A tyrosine sits near the C-terminal end of the inorganic pyrophosphatase from Calditrichota, in a helix it shares with lysines and a leucine. That helix, the N-terminal loop and a nearby valine-alanine turn frame the site for a 74-residue minibinder. Every structure here is computed, and every verdict on binding comes from a prediction, not a measurement.

Target: MSHLWHGISNGADPPKDINVVIEIPSGSKCKYELDKVAGIIRVDRIIASAVYYPGNYGFIPQTFAEDNDPLDALVLSQISFHPGVVVRSRPIGVMRMTDNGEPDDKILCVPARDPHYQEILTARDLATNMLNEIMEFFRVYKNLEEKKVVIQGVESLEVAIDLINQAIKEYKVKYLGG

Starting binder: QYNFSSEEMGKIIYKQAVDELQIELAGGKGKKKKKKKKKNVSLSQILDYMKKVSKDAGPDVRRIIEQVIEKKSQ

Folding the sequences together gives this model.
Amino acid sequence: MSHLWHGISNGADPPKDINVVIEIPSGSKCKYELDKVAGIIRVDRIIASAVYYPGNYGFIPQTFAEDNDPLDALVLSQISFHPGVVVRSRPIGVMRMTDNGEPDDKILCVPARDPHYQEILTARDLATNMLNEIMEFFRVYKNLEEKKVVIQGVESLEVAIDLINQAIKEYKVKYLGG
Amino acid sequence: QYNFSSEEMGKIIYKQAVDELQIELAGGKGKKKKKKKKKNVSLSQILDYMKKVSKDAGPDVRRIIEQVIEKKSQ
């Protein structure tokens, strides 16, 4: 079993064709998370709120973000993917947000080979209400905690691509010496 | 897309273990407004932490961790 962060490539053609390791299935109230040393997915906690993840949440392997974590991604699908699986994905945009003032951006993706999503090229192609539901979930899911989440908005595919490329570069700096 | 050797992966995992243990221990010291920190993690503490975590790892990662522990213990 490979280390899910360090032992899995970021994709066949990053940043446009990337892998996402799934942590939390769409529709879940169970918060799974990567064990960064063991490289497996484990249960962190059950979310107390009566809200459910609006997509399959995870991370892009072999990336490094500002919080000593890999870059986060949300893979939009009507299908829930199991924790620990790798889903070949296309980025379509990025939701910019902060959690208690710390950057916590989410790359928005669709599965690369899902015919249902072949006409979704950017986040602008999603139904407006779908984007609103995604933003509302992240805005409220920590309300029972004393954390302040601020959603800045959804930005273009080009911004998402730049963020993915930067996270790949920062991974090299952190773990390969530049 | 990096294909790491076992030795390279071991170095990465060791660095990750140091970072994670320092985070865990920092919660016990409180909120020095600055570097409440990372300088007091002993090798023994790191290796004990890695041994504990390795039990949950898959076979290949566990083997790498065990090799790191053995090498650092010499």
């Amino acid at each position: 079993m490979s280390h899910l962060w360090h032992g899995i490539s970021n994709g066949a053609d990053p940043p446009k064709d990337i892998n996402v390791v799934i942590e939390i299935p769409s529709g879940s109230k169970c918060k799974y998370e990567l064990d960064k040393v063991a490289g497996i997915i484990r249960v962190d906690r059950i979310i107390a709120s009566a809200v459910y993840y609006p997509g399959n949440y995870g991370f892009i392997p072999q990336t490094f973000a500002e919080d000593n974590d890999p870059l986060d991604a949300l893979v939009l699908s009507q299908i829930s993917f199991h924790p620990g699986v790798v889903v070949r994905s296309r980025p379509i945009g990025v939701m910019r947000m902060t959690d208690n003032g710390e950057p916590d951006d989410k790359i928005l993706c669709v599965p690369a080979r899902d015919p249902h999503y072949q006409e979704i090229l950017t986040a602008r192609d999603l139904a407006t209400n779908m984007l609103n539901e995604i933003m509302e979930f992240f805005r409220v899911y920590k309300n029972l905690e004393e954390k302040k989440v601020v959603i800045q908005g959804v930005e273009s595919l080009e911004v998402a691509i730049d963020l993915i490329n930067q996270a790949i570069k920062e991974y090299k700096v952190k773990y390969l010496g530049g | 897309q990096y294909n790491f050797s076992s030795e390279e992966m071991g170095k990465i995992i060791y660095k990750q273990a140091v970072d994670e243990l320092q985070i865990e221990l920092a919660g016990g010291k409180g909120k020095k407004k600055k570097k409440k920190k990372k300088k007091n993690v002993s090798l023994s503490q790191i290796l004990d932490y890695m041994k504990k975590v390795s039990k949950d790892a898959g076979p290949d990662v566990r083997r790498i961790i065990e090799q790191v522990i053995e090498k650092k213990s010499q």

## Candidate 1: Y2->W, K15->D, Q16->Y

Binder Y2, in the opening loop, lies against target Q62, Y171 and L176. In helix 1, K15 hydrogen-bonds to target K174's backbone, while Q16 hydrogen-bonds to Y175 and touches W5, K36 and V37.

The predicted effect on affinity is detrimental, so the starting binder remains the working design. W2 keeps its neighbours but loses a backbone hydrogen bond to Q62, D15 makes no lasting contact, and Y16 drops the Y175 bond. Binder D19's salt bridge to K174 also disappears. These polar losses probably matter, though no one substitution can be blamed.

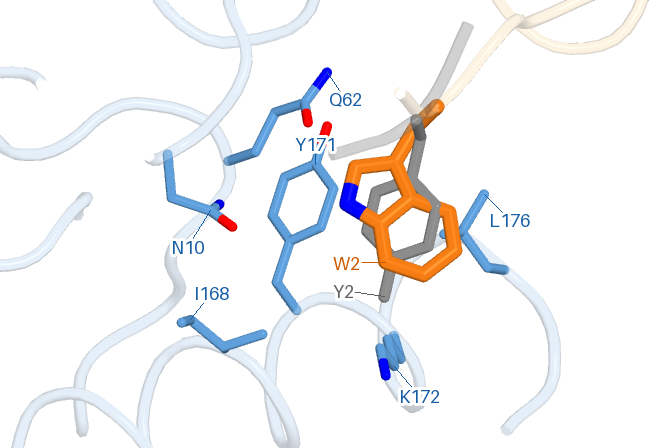
Y2->W beside target Q62, Y171, K172 and L176, with the old side chain gray, the new one orange and target residues blue. In every panel, a dashed line is a polar contact in that particular model; the text counts only contacts that most of the models share.

## Candidate 2: K35->R

Binder K35 is a loop residue with no consistent target contact. With arginine, predicted affinity is maintained. R35 finds no partner either, so exchanging the positive group seems immaterial. Like any neutral result, it leaves the working design unchanged.

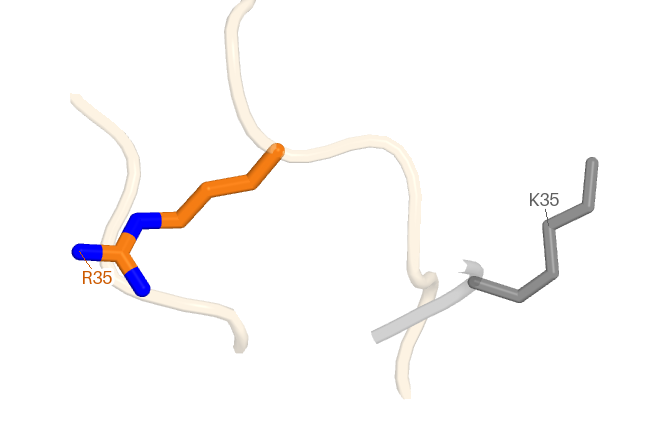
K35->R, with the old binder overlaid on the new pose and no target residue near enough to draw.

## Candidate 3: V53->I

Binder V53, in helix 2, rests against target V37 and A38. The model predicts essentially unaltered binding. Isoleucine meets the same pair, suggesting that its extra carbon fits but adds little. A new salt bridge between binder K31 and target D72 brings no evident gain.

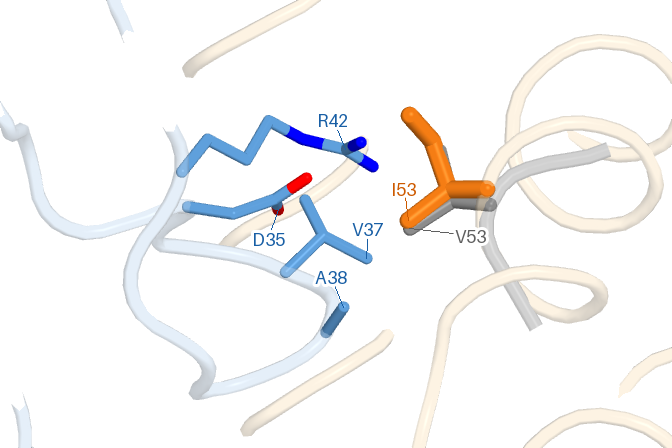
V53->I among target D35, V37, A38 and R42.

## Candidate 4: Y2->F

This removes the hydroxyl from binder Y2, which contacts target Q62, Y171 and L176. Set against the working design, predicted binding is indistinguishable. F2 keeps those neighbours and the backbone bond to Q62, adding I168 and K172. The hydroxyl appears dispensable.

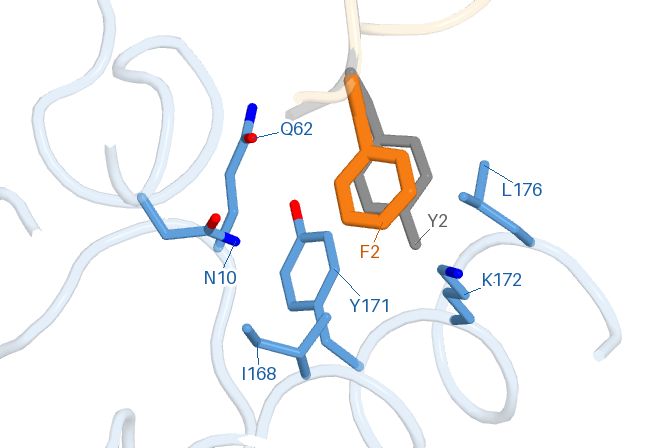
Y2->F near target Q62, I168, Y171, K172 and L176.

## Candidate 5: G58->M

Binder G58, in the loop before helix 3, only grazes target M1 and I40. Modelled engagement persists at about the same level. Methionine reaches target S2, and binder D60 gains hydrogen bonds there, while Q16 slips off V37. The shifts may offset one another.

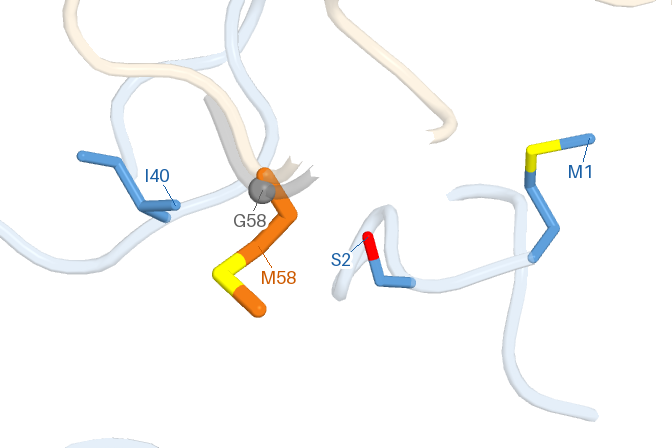
G58->M near target M1, S2 and I40.

## Candidate 6: I12->K

Binder I12, in helix 1, nestles against target H6 and Y175. The expected effect on affinity is severely detrimental, and lysine is rejected. The model cannot place this binder reliably, so there are no new contacts to read. A likely explanation is that isoleucine covers the two rings with a nonpolar surface, whereas lysine brings a charge that is costly to bury.

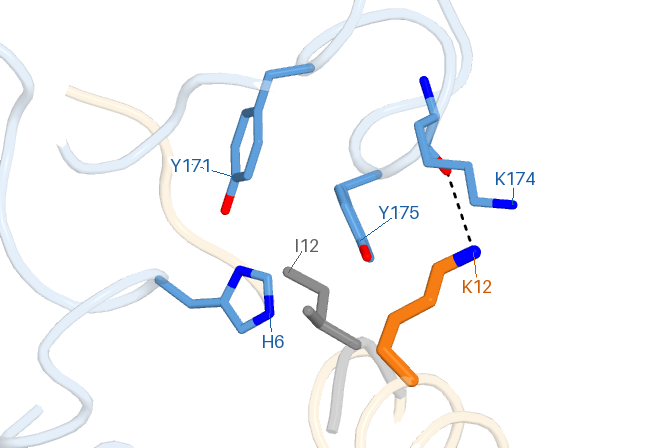
I12->K among target H6, Y171, K174 and Y175.

## Candidate 7: I13->Q, Q16->L, P59->W

Binder I13, in helix 1, touches target H3, and Q16 holds the hydrogen bond to Y175. P59, starting helix 3, brushes M1.

Predicted affinity worsens sharply, and the set is discarded. No trustworthy complex emerges. Leucine cannot make glutamine's side-chain hydrogen bond, but a polar residue at 13 or a bulky one at 59 could be just as disruptive.

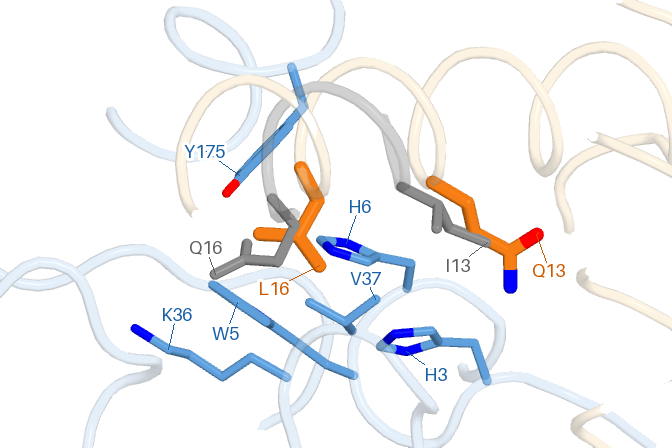
Q16->L and I13->Q near target H3, W5, H6, K36, V37 and Y175.

## Candidate 8: Y49->F

Binder Y49, in helix 2, just reaches target V37. The model returns much the same binding. Phenylalanine's contact is equally faint, so the hydroxyl seems unimportant. Binder E20 gains a hydrogen bond to target N68 without apparent benefit.

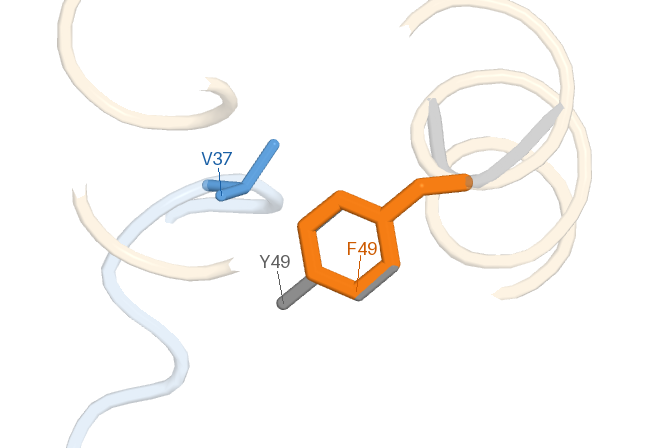
Y49->F beside target V37.

## Candidate 9: I13->L, K33->L, V53->A

Binder I13 touches target H3, V53 meets V37 and A38, and loop residue K33 has no regular partner.

Compared with the working design, predicted binding is superior, and all three substitutions carry forward. L13 lightly brushes H3, H6, K36 and V37, A53 retains only V37, and L33 remains unengaged. Elsewhere, binder M9 and D60 meet target M1 and E20 hydrogen-bonds to N68, while Q16, A17 and E20 leave V37. The helices may settle differently around V37, but the contacts offer no clear explanation, and credit belongs to the set.

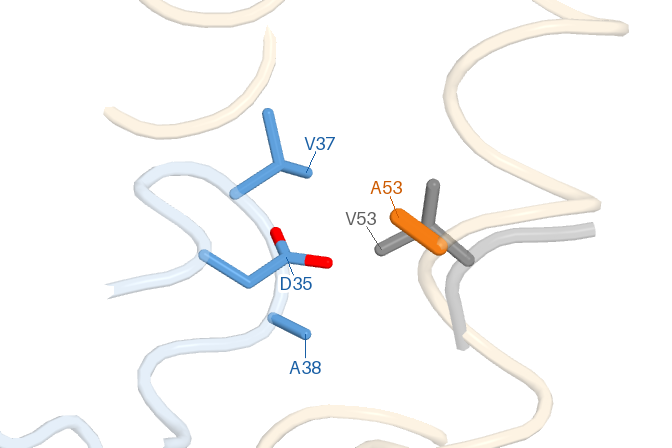
V53->A near target D35, V37 and A38.

## Candidate 10: G30->D

Binder G30 lies in the lysine-rich loop without a stable target contact. Predicted engagement holds steady, and glycine stays. D30 forms a salt bridge with target K147, but an exposed charge pair on a presumably mobile loop may be worth little.

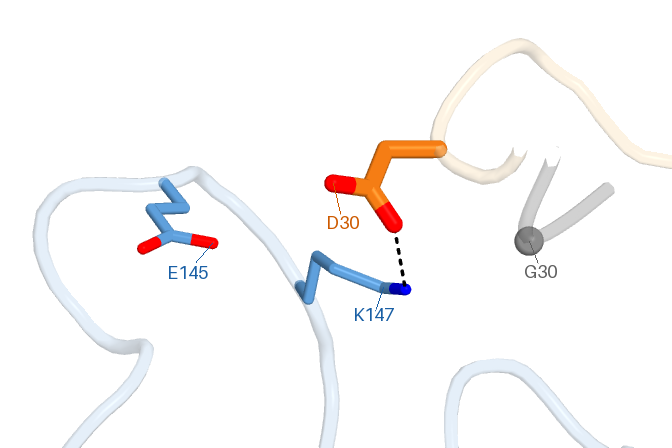
G30->D near target E145 and K147.

## Candidate 11: K29->A

Neighbouring binder K29 also lacks a lasting contact at this stage. No appreciable effect on affinity is expected from its replacement. Alanine makes no contact either, suggesting that this charge is dispensable, and the working design keeps lysine.

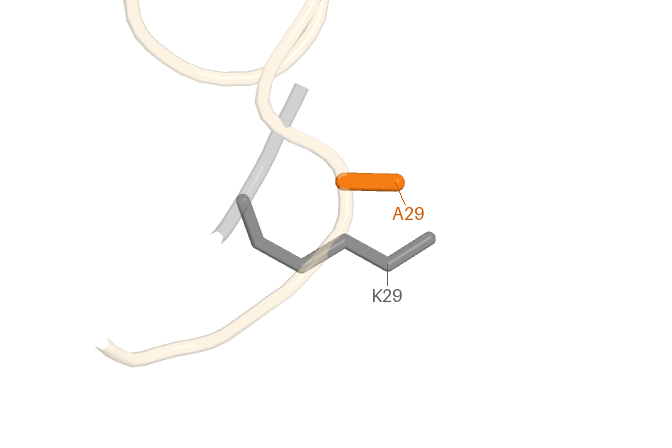
K29->A, with the old binder superimposed on the new pose and no target residue within drawing range.

## Candidate 12: D19->H, L33->H, D56->I

Binder D19, in helix 1, forms a salt bridge with target K174, and D56, in helix 2, forms one with R42. L33 has no steady partner.

Predicted affinity falls steeply, so none is kept. The model finds no convincing arrangement for the complex. Removing the acidic partners of both basic residues is a plausible cause, though the individual costs are unknown.

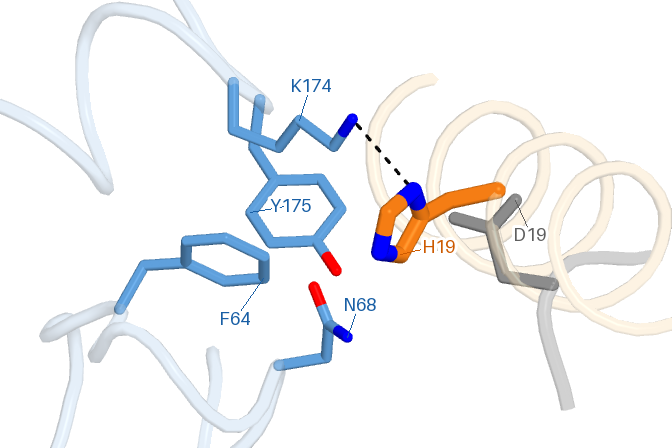
D19->H among target F64, N68, K174 and Y175.

## Candidate 13: Q16->D

In the working design, binder Q16 touches target W5 and K36 and hydrogen-bonds to Y175. With aspartate, the model predicts improved binding, and D16 joins the working design.

The shorter side chain gives up W5 and K36 but hydrogen-bonds to both H6 and Y175, also resting against the tyrosine. Binder L13 settles against H3 and V37, and D19 meets N68 as E20 loses its bond there. This substitution acts alone, and the likely advantage is a compact carboxylate linking the target's N-terminal loop to its last helix.

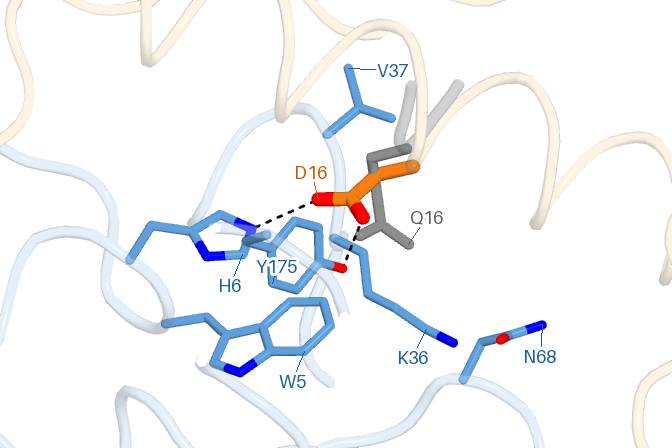
Q16->D among target W5, H6, K36, V37, N68 and Y175.

## Candidate 14: G30->D

The unengaged binder G30 is replaced again, now with D16 present. Against the working design, predicted binding is comparable, and glycine remains. The salt bridge to target K147 returns, again apparently too peripheral to matter.

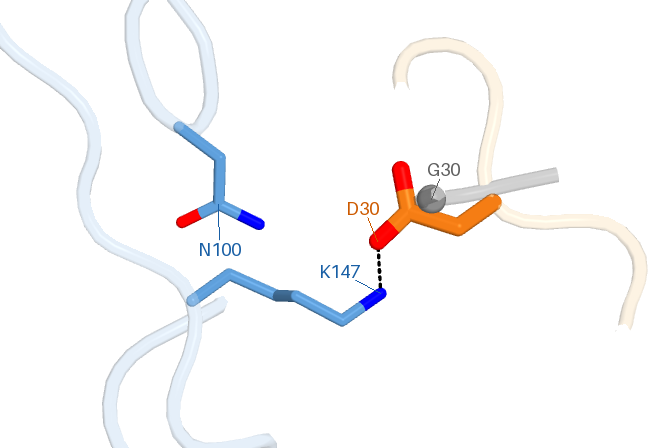
G30->D near target N100 and K147.

## Candidate 15: F4->P, D16->L, G30->D

Binder F4, in the opening loop, leans on target Y171 and L176. D16 links H6 and Y175, while G30 has no fixed partner.

Predicted engagement wanes, and the set is dropped. P4 merely skims M1, H6 and Q62, and binder Y2 loses Y171. L16 touches W5, K36 and V37 without aspartate's hydrogen bonds, and D30 finds no partner. Since G30->D alone is neutral, the lost aromatic packing, the lost hydrogen bonds or both are the likely cause.

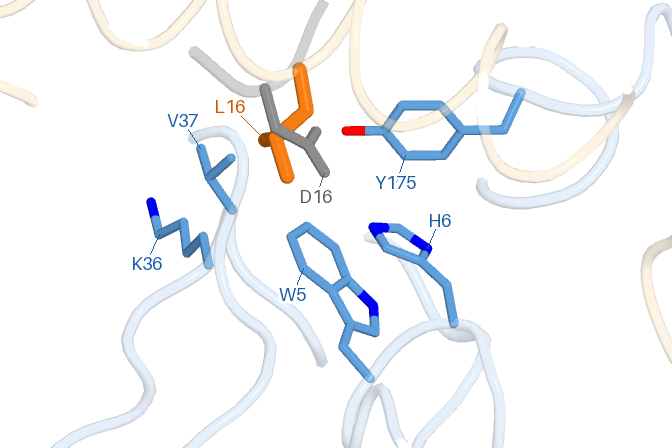
D16->L among target W5, H6, K36, V37 and Y175.

## What this target wants

The best design is candidate 13, carrying I13->L, Q16->D, K33->L and V53->A. It is predicted to bind far better than the start, with a confidently modelled interface.

Final binder: QYNFSSEEMGKILYKDAVDELQIELAGGKGKKLKKKKKKNVSLSQILDYMKKASKDAGPDVRRIIEQVIEKKSQ

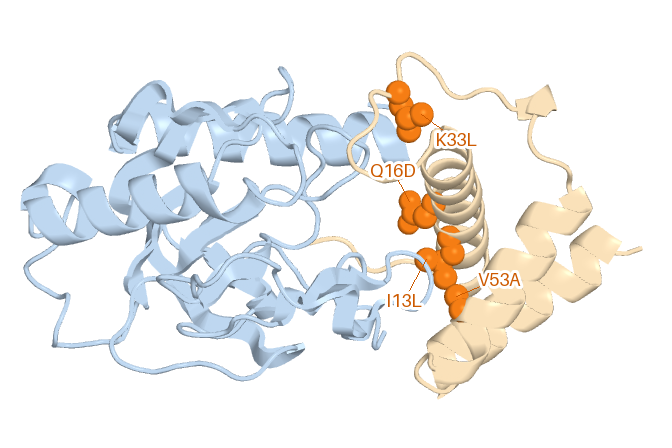
The final complex, with the target pale blue, the binder pale orange and side chains that differ from the start as orange spheres.

The predictions favor a binder built around target H6 and Y175, with nonpolar isoleucine at binder position 12 and a short hydrogen-bond acceptor, aspartate, at 16. They favor keeping aromatics at 2 and 4 against target Y171 and L176, with tyrosine or phenylalanine serving at 2. Binder D19 and D56 supply acidic partners for K174 and R42, although they are only replaced together, and E20 pairs with K36.

Around target V37, modest nonpolar side chains fit: L13 and A53 arrive in the same successful set, while enlarging 53 gains nothing. Binder K29 and K32 form salt bridges in the final model, but single substitutions in their loop make little predicted difference.

The clearest thing to avoid is lysine at 12. The predictions also discourage combinations that remove the acidic partners, put proline at 4, or place leucine or tyrosine at 16.